Edits to a minibinder against a putative phosphoric monoester hydrolase

The target was a putative phosphoric monoester hydrolase from Rosa chinensis.

Target sequence: MIFDQAPLYHRQAKMAMKLTKEEAMPAPGKLESLTLQHQLVRCLSNSFYIRNLVSKQRRRMLVAGYDLDMSYITDRILAMSFRAERMRAMYRNNLWQVKSVLDMRHPEHYKIYNLCIEEHYSPSHFYGRVERYPFDDNHVPPLEMVKLFCESVQSWLKSDPENIAVIHCMAGKGRTGLMVSAYLVYRGMSAEEALQLYAHRRTTNNEGVSHVTLGIYNTN

Starting binder sequence: DDDDDDDDDADAAAKKRDLKDFINRASSGGTLTDEEVDELFDKGEALIESLQRNGNYEAVRELTFAMAKAMTVYELAAAGDWDAIAEVLSQ

A model of the two together, with the target as the first chain:
């Protein structure tokens, strides 16, 4: 089975460039947002004293390349994690970057499944479409939590063919891998297939999830 | 004045003015402090929440994109990548 995984980085780069260019011709209500954008950019530019012309060979950094680790496991399941951040401001910016990417690619059609036990953001940041299933990276979650998660994801995806589920933790890929794979098994995939799909789409090594764990949840 | 007739529009207009006033004050100084960056995010989120309550989702998306772009420039400056900053600002 071949899943299209044009590098998420590359697609995010194209999206960021397109968003910048398409904002040039907004509707009248959008004029106020563009003015605000110019003021924000000017404020930050003054703070950084930008003086030099830019070499084209230095255009390698993209919005999505800044600590957004996102992968489509299927065309309707998006897995992501946040990298460990040195400063609170960088974490807050990652949240805004995620929102901008999701709002552009899947406006009104995404729901967030937050697996973190750590400090969390307000659900209103993503229009209230956030559910929490917190568990410790060092523990297996209760089977009831996994069942409720799988049922919620299935319900969301069935309510509209354009809907996608976004599953994330803070750092690492283990908790996200466990729950994404559990959902794939819930939908009928074998544990081995689910783990291999997740590893193929998410990482070059399969460090976060074991076949034994998924076998436990595949008891139906 | 045309689209500011009800209470929900007035709240968004006030929050937009507050954000603009903050940006104007901050733009006259040097590097933003951590507190000023947090305040920028707080004011942007307050405006977004007001626009969401109004159902003005197009404005929400536009402001979200603007905030993400501005914050990306901030991160690039922290990394010292001035060439990337100039490229982003030229878009």
């Amino acid at each position: 089975m071949i899943f299209d995984q044009a590098p998420l980085y590359h697609r995010q780069a194209k999206m960021a460039m397109k968003l910048t260019k398409e904002e040039a011709m907004p509707a009248p209500g959008k004029l106020e947002s563009l003015t605000l954008q110019h003021q924000l950019v000017r404020c930050l530019s003054n703070s950084f004293y930008i003086r030099n012309l830019v070499s084209k060979q230095r255009r390698r950094m993209l919005v999505a390349g800044y600590d957004l680790d996102m992968s489509y496991i299927t065309d309707r399941i998006l897995a992501m994690s946040f990298r460990a951040e040195r400063m609170r401001a960088m974490y807050r910016n990652n949240l805004w970057q995620v929102k901008s990417v999701l709002d552009m690619r899947h406006p009104e059609h995404y729901k967030i499944y937050n697996l973190c036990i750590e400090e969390h953001y307000s659900p209103s940041h993503f229009y209230g479409r956030v559910e929490r299933y917190p568990f410790d990276d060092n523990h297996v979650p209760p089977l009831e939590m996994v069942k409720l998660f799988c049922e919620s994801v299935q319900s969301w995806l069935k309510s509209d063919p354009e809907n996608i589920a976004v599953i994330h933790c803070m750092a690492g890929k283990g908790r996200t891998g466990l729950m994404v794979s559990a959902y794939l098994v819930y939908r009928g995939m074998s544990a081995e297939e689910a783990l291999q799909l997740y590893a193929h789409r998410r990482t070059t090594n399969n460090e976060g999830v074991s076949h034994v764990t998924l076998g436990i949840y595949n008891t139906n | 004045d045309d689209d500011d007739d009800d209470d929900d529009d007035a709240d968004a207009a006030a929050k937009k003015r507050d954000l603009k006033d903050f940006i104007n004050r901050a733009s006259s100084g040097g590097t933003l402090t951590d507190e000023e960056v947090d305040e920028l995010f707080d004011k942007g989120e307050a405006l977004i929440e007001s626009l969401q309550r109004n159902g003005n989702y197009e404005a929400v998306r536009e402001l979200t994109f603007a905030m993400a772009k501005a914050m990306t420039v901030y991160e690039l400056a922290a990394a010292g990548d001035w060439d990337a900053i100039a490229e982003v600002l030229s878009q």

Every structure and binding effect described here was predicted by computation, not measured.

1. E to D at position 49, with V to S at position 60, was predicted to impair binding severely. In the template (the best design so far, here the starting binder), E49 hydrogen-bonded to target S124 and V60 lay against target Y127. The variant could not be placed reliably on the target. The new side chains may have lacked the reach or hydrophobic surface for these contacts, but their effects were not separated.

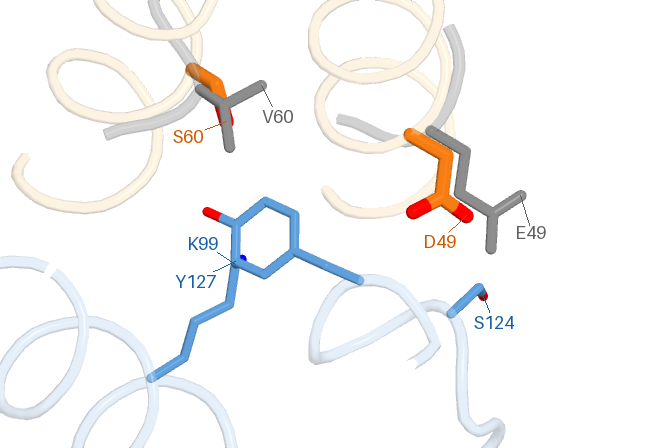
E to D at position 49 and V to S at position 60, overlaid on the earlier pose, with old side chains gray, new ones orange and target K99, S124 and Y127 blue. In every panel, a dashed line is a polar contact in that particular model; only those that persist from model to model count as bonds in the text.

2. With the template as the baseline, A to I at position 70 greatly lowered predicted affinity. A70, on binder helix 3, had rested against target L40, and the variant had no dependable pose. A bulky, branched side chain may not have fitted where the helices met so closely.

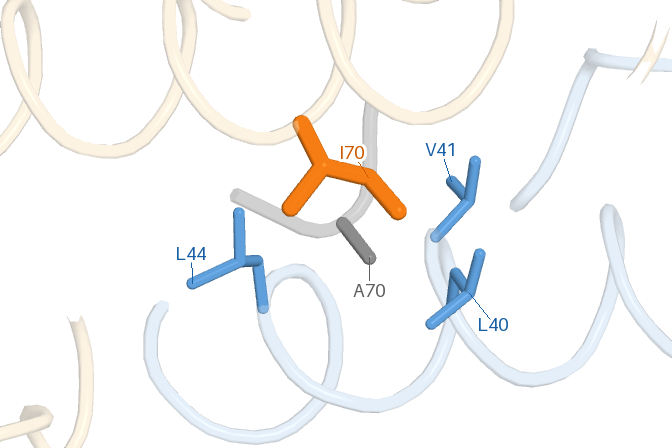
A to I at position 70, with target L40, V41 and L44.

3. Carrying A to P at position 59, the binder was predicted to bind much like the template. A59 had only grazed target S33, and proline made no lasting contact. Proline often disrupts helices, but its location early in helix 3 may have limited the cost. The edit was not kept.

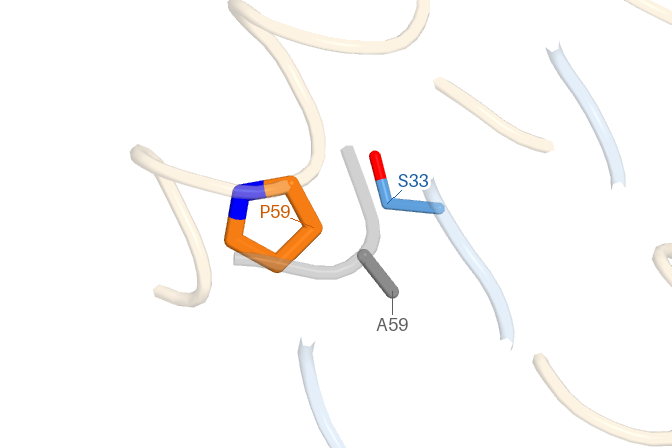
A to P at position 59, with target S33.

4. For the variant with G to A at position 44, the computed strength of binding grew. G44, on binder helix 2, had scarcely reached target W96, whereas alanine packed against it. The pose shifted, and binder R61 left target D103. The added methyl group may have filled a gap beside the indole ring or steadied the helix. This variant became the template.

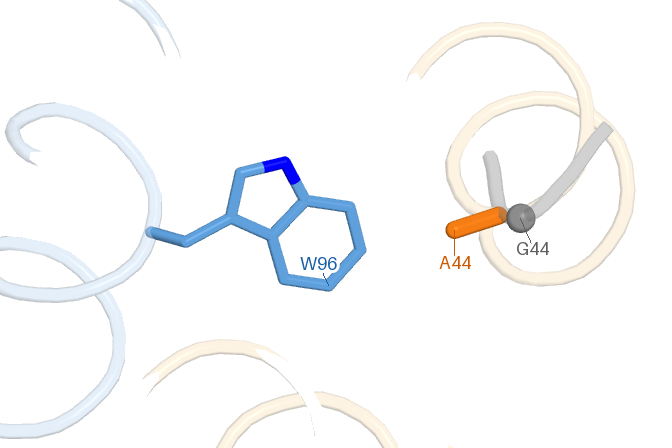
G to A at position 44, with target W96.

5. I to D at position 48, with M to S at position 71, was predicted to improve binding. Binder D48 retained the isoleucine's contact with target W96 and added a salt bridge to target K99. Binder S71 still lay against target N93, now with a hydrogen bond, and also met target Q97. In the shifted pose, binder F65 and K69 reached target Q37, and binder Y74 reached target M90, while some other packing was lost. Both edits gave a polar target residue a polar partner, so either could have contributed. Both entered the template.

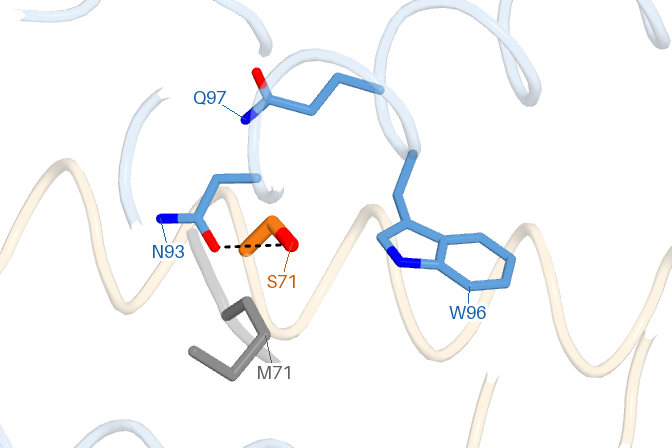
M to S at position 71, with target N93, W96 and Q97 and the old binder overlaid on the new pose.

6. Relative to the new template, A to G at position 44 kept predicted affinity near baseline. In this pose, both alanine and glycine only brushed target W96, which suggested that the methyl group mattered less once D48 and S71 were present in the binder. The template retained A44.

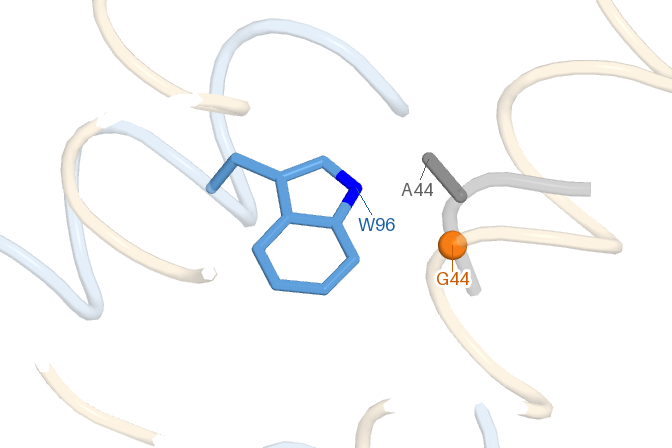
A to G at position 44, with target W96.

7. With A to V at position 66 and V to L at position 88, the binder was expected to be about as strong as the template. Position 66 lost its packing against target Q37, and position 88 its faint contact with target A64. As the pose shifted, binder E45 exchanged its salt bridge to target R92 for contacts with target W96 and H125, perhaps offsetting the losses. Neither edit was kept.

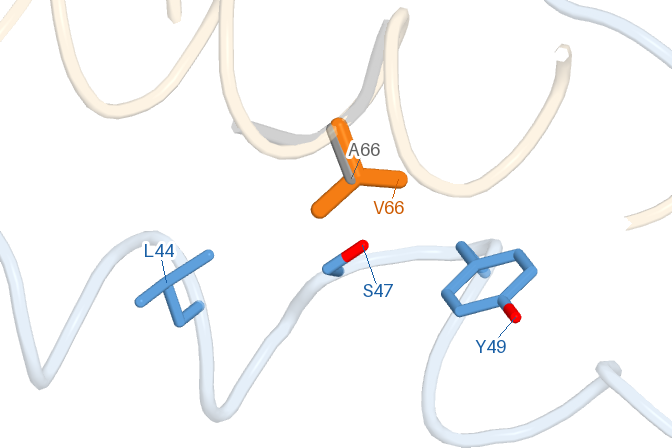
A to V at position 66, with target L44, S47 and Y49 and the old binder overlaid on the new pose.

8. For E to V at position 45 with F to L at position 65, the modelled strength of binding shrank. Binder E45 had formed a salt bridge with target R92, while valine only skimmed target R92 and W96. Leucine gave up the phenylalanine's packing against target Q37 and barely reached target S100. Loss of the charge pair was a plausible cause, although the smaller side chain at position 65 could have shared responsibility.

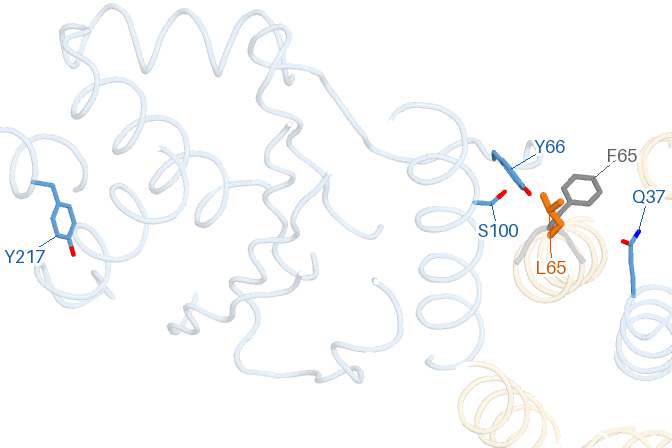
F to L at position 65, with target Q37, Y66, S100 and Y217.

9. V to A at position 73, with L to F at position 89, made little difference to predicted binding. Alanine lost the valine's contact with target V41, while phenylalanine on helix 4 settled against target T20, which leucine had only grazed. The pose shifted, and lost and gained packing may have balanced. The template was unchanged.

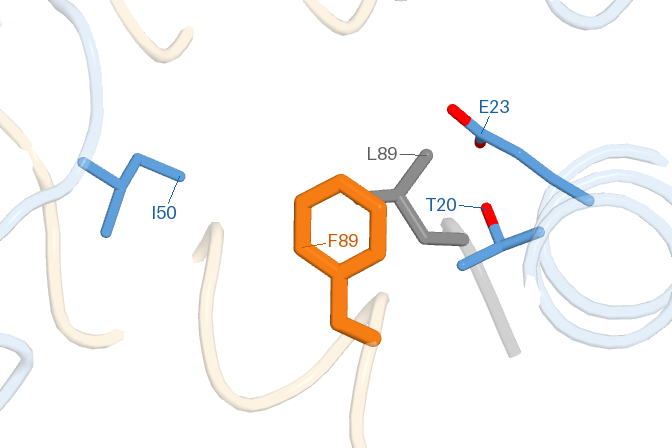
L to F at position 89, with target T20, E23 and I50 and the old binder overlaid on the new pose.

10. Against the template, L to M at position 32 with Q to E at position 52 sharply lowered computed affinity. Methionine, in a binder loop, kept contact with target C43 but not S47. Binder E52 stayed against target Y127 but lost the glutamine's hydrogen bond to the backbone of target S124, and binder E49 lost its bond to that serine too. Glutamate lacks glutamine's amide donor and adds charge to an already acidic helix, either of which may have mattered. Binder E75 also came near the like-charged target D67. Neither edit was tested alone.

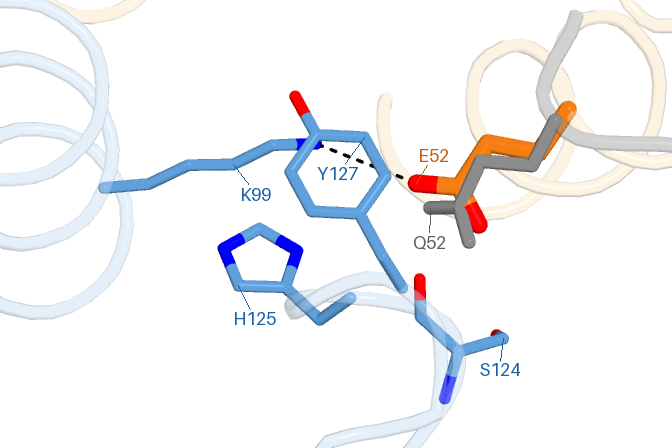
Q to E at position 52, with target K99, S124, H125 and Y127.

11. Carrying E to K at position 49, the binder was predicted to be comparable to the template. Lysine packed against target S124 in place of the glutamate's hydrogen bond. Neither that bond nor the negative charge therefore seemed essential, which pointed tentatively to the loss of binder V60 as the problem in trial 1. The template retained E49.

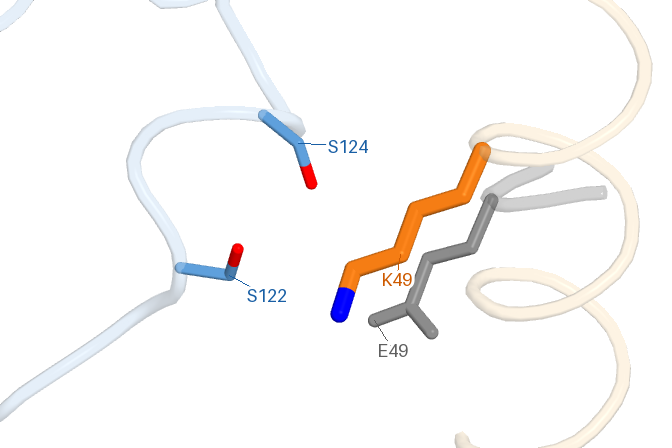
E to K at position 49, with target S122 and S124.

12. For A to G at position 44 with S to M at position 71, the predicted strength of binding persisted. Position 44 remained marginal to target W96, and methionine touched target N93 without the serine's hydrogen bond or its contact with target Q97. This variant differed from the starting binder only by D48, so the aspartate facing target K99 appeared sufficient for the gains to this point. The reversions were not adopted.

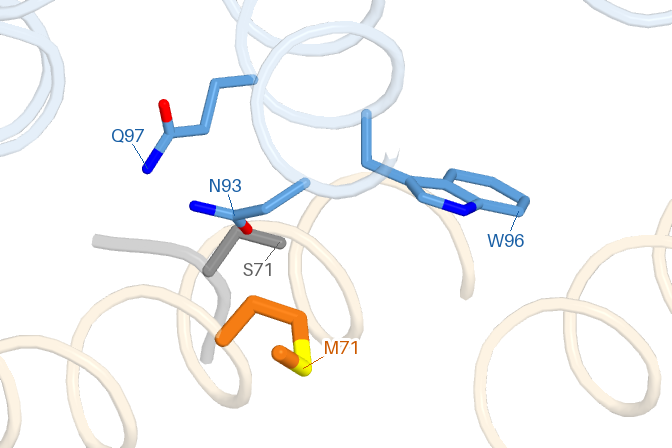
S to M at position 71, with target N93, W96 and Q97.

13. L to Y at position 47, with A to R at position 66, had no clear effect on modelled binding. Binder L47 had brushed target L36 and binder A66 had rested on target Q37, but neither larger replacement found a steady partner. The shifted pose cost helix 1 contacts with target L36, Q39 and L40, while binder E45 gained possibly compensating ones with target W96 and H125. The template stood.

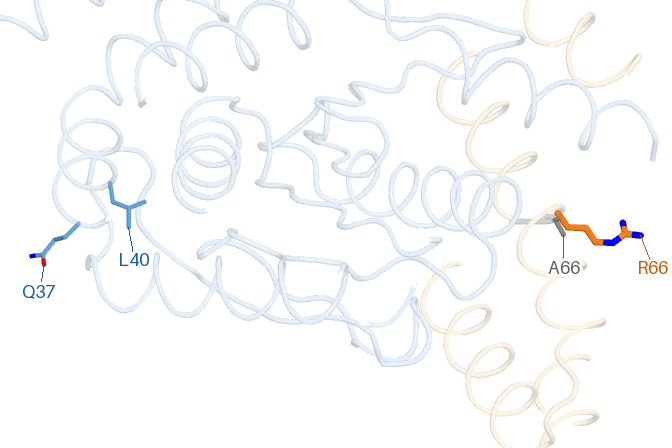
A to R at position 66, with target Q37 and L40.

14. With the template as the baseline, F to M at position 41 and Q to Y at position 91 together raised predicted affinity. Methionine kept the phenylalanine's contacts with target R92 and W96 and traded target A89 for N93. At the binder's C terminus, where glutamine had no stable partner, tyrosine lay against R60 and M61 of a target loop. The pose shifted, bringing binder L32 onto target L44. An aromatic ring suits the long side chains of arginine and methionine and may have extended the interface, but a better fit of the flexible binder M41 was also possible. Both edits entered the template.

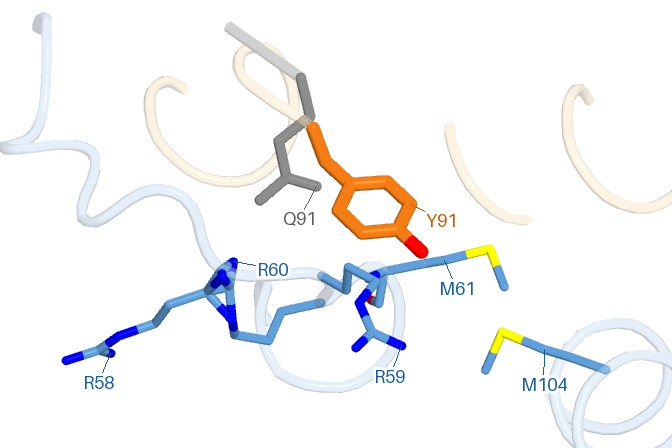
Q to Y at position 91, with target R58, R59, R60, M61 and M104 and the old binder overlaid on the new pose.

15. Carrying Q to T at position 52 and F to Y at position 65, the binder was predicted to be weaker than the template. Threonine kept contact with target Y127, but binder positions 49 and 52 both lost their hydrogen bonds to target S124. Tyrosine packed against target S100, which phenylalanine had only skimmed. Any benefit from that packing was apparently outweighed.

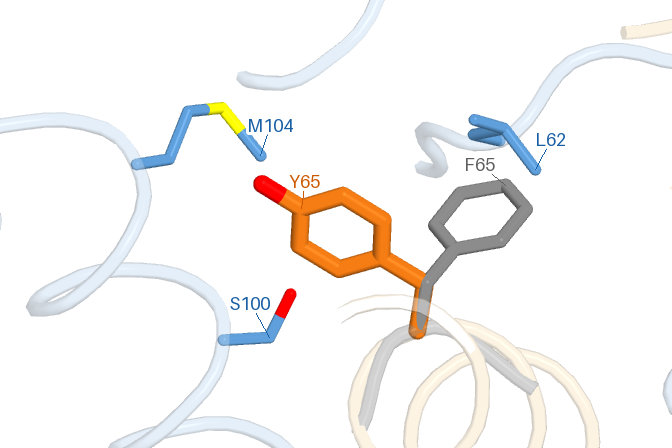
F to Y at position 65, with target L62, S100 and M104 and the old binder overlaid on the new pose.

16. For Q to T at position 52 alone, the computed strength of binding shrank, so this edit could account for the preceding result. Packing against target Y127 again survived while the bonds to target S124 disappeared, and a new hydrogen bond from binder D48 to target H125 did not make up the difference. Threonine was probably too short to reach the target backbone. Together with trial 10, this suggested that the site required both the length and the amide of glutamine.

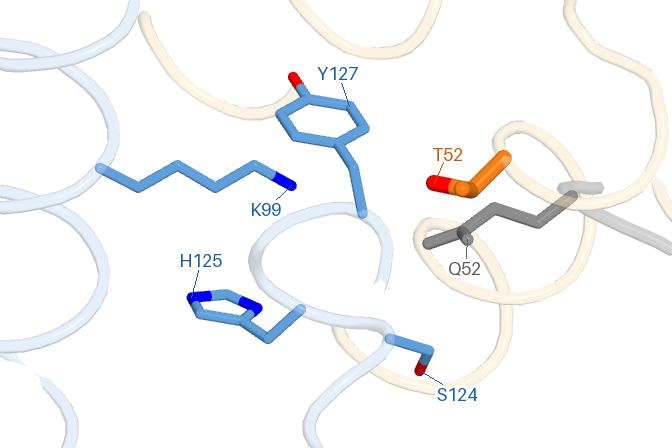
Q to T at position 52, with target K99, S124, H125 and Y127.

17. A to E at position 44, with L to W at position 63, was predicted to impair binding. Glutamate kept the alanine's packing against target W96, hydrogen-bonded to it and formed a salt bridge with target R92. Tryptophan also pressed against target W96, which leucine had hardly reached. These apparently favorable contacts did not explain the loss. The binder adopted a different pose, perhaps because the larger side chains crowded the original one.

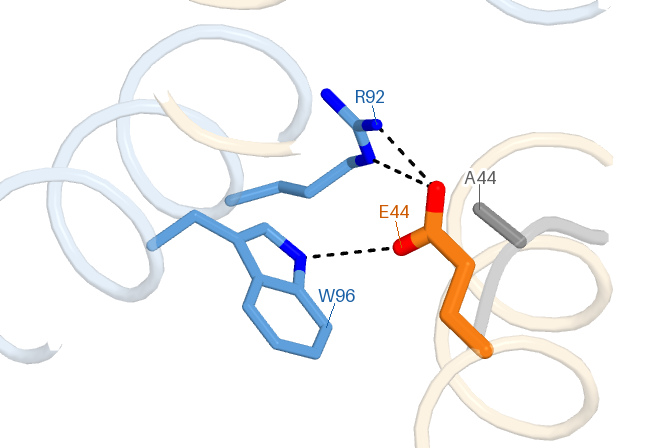
A to E at position 44, with target R92 and W96.

18. Relative to the template, E to K at position 45 with A to H at position 66 greatly lowered predicted affinity. Binder E45 had paired with target R92, and binder A66 had lain against target Q37; the variant yielded no reliable pose. Variants with valine or arginine at position 66 had been tolerated, so repulsion between the lysine and target R92 was the likelier cause, although an effect of histidine was not excluded.

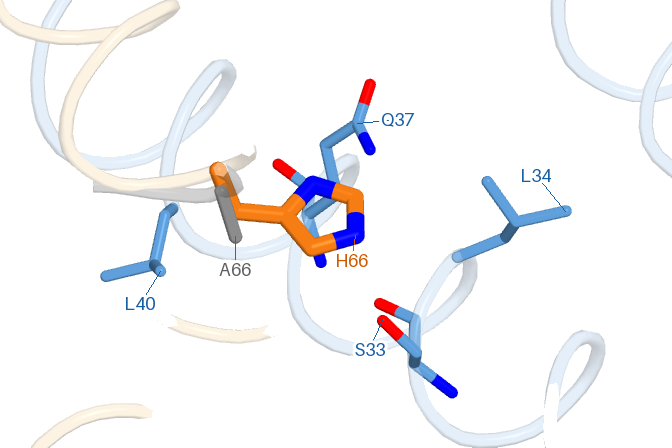
A to H at position 66, overlaid on the earlier pose, with target S33, L34, Q37 and L40.

The best design was the template from trial 14, which was predicted to bind far better than the starting binder. It carried F to M at position 41, G to A at position 44, I to D at position 48, M to S at position 71 and Q to Y at position 91.

Final binder sequence: DDDDDDDDDADAAAKKRDLKDFINRASSGGTLTDEEVDELMDKAEALDESLQRNGNYEAVRELTFAMAKASTVYELAAAGDWDAIAEVLSY

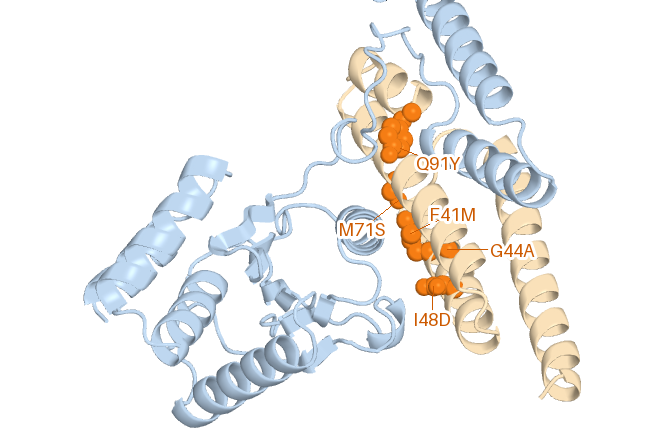
The final complex, with the target pale blue, the binder pale orange and side chains that differ from the start as orange spheres.

Overall, the predictions favored an acidic binder helix 2 facing the target's basic residues, with D38, D42 and E45 at target R92 and, best supported by the trials, D48 at target K99. They also favored glutamine at position 52, bonded to the backbone of target S124. Hydrophobic packing carried much of the remaining modelled interface: binder M41, A44 and M67 around target W96, binder Y57 and V60 at target Y127, and binder I23, L40 and A70 at target L40. A terminal tyrosine against target R60 and M61 was favored in combination with binder M41. Binder positions 49, 59, 66 and 71 tolerated some variation.

The predictions disfavored isoleucine in place of the small residue at position 70 and threonine at position 52. Less certainly, because the edits came in pairs, they disfavored glutamate at position 52, loss or reversal of the charge at position 45, a small polar residue at position 60, and enlarging positions 44 and 63 together beside target W96.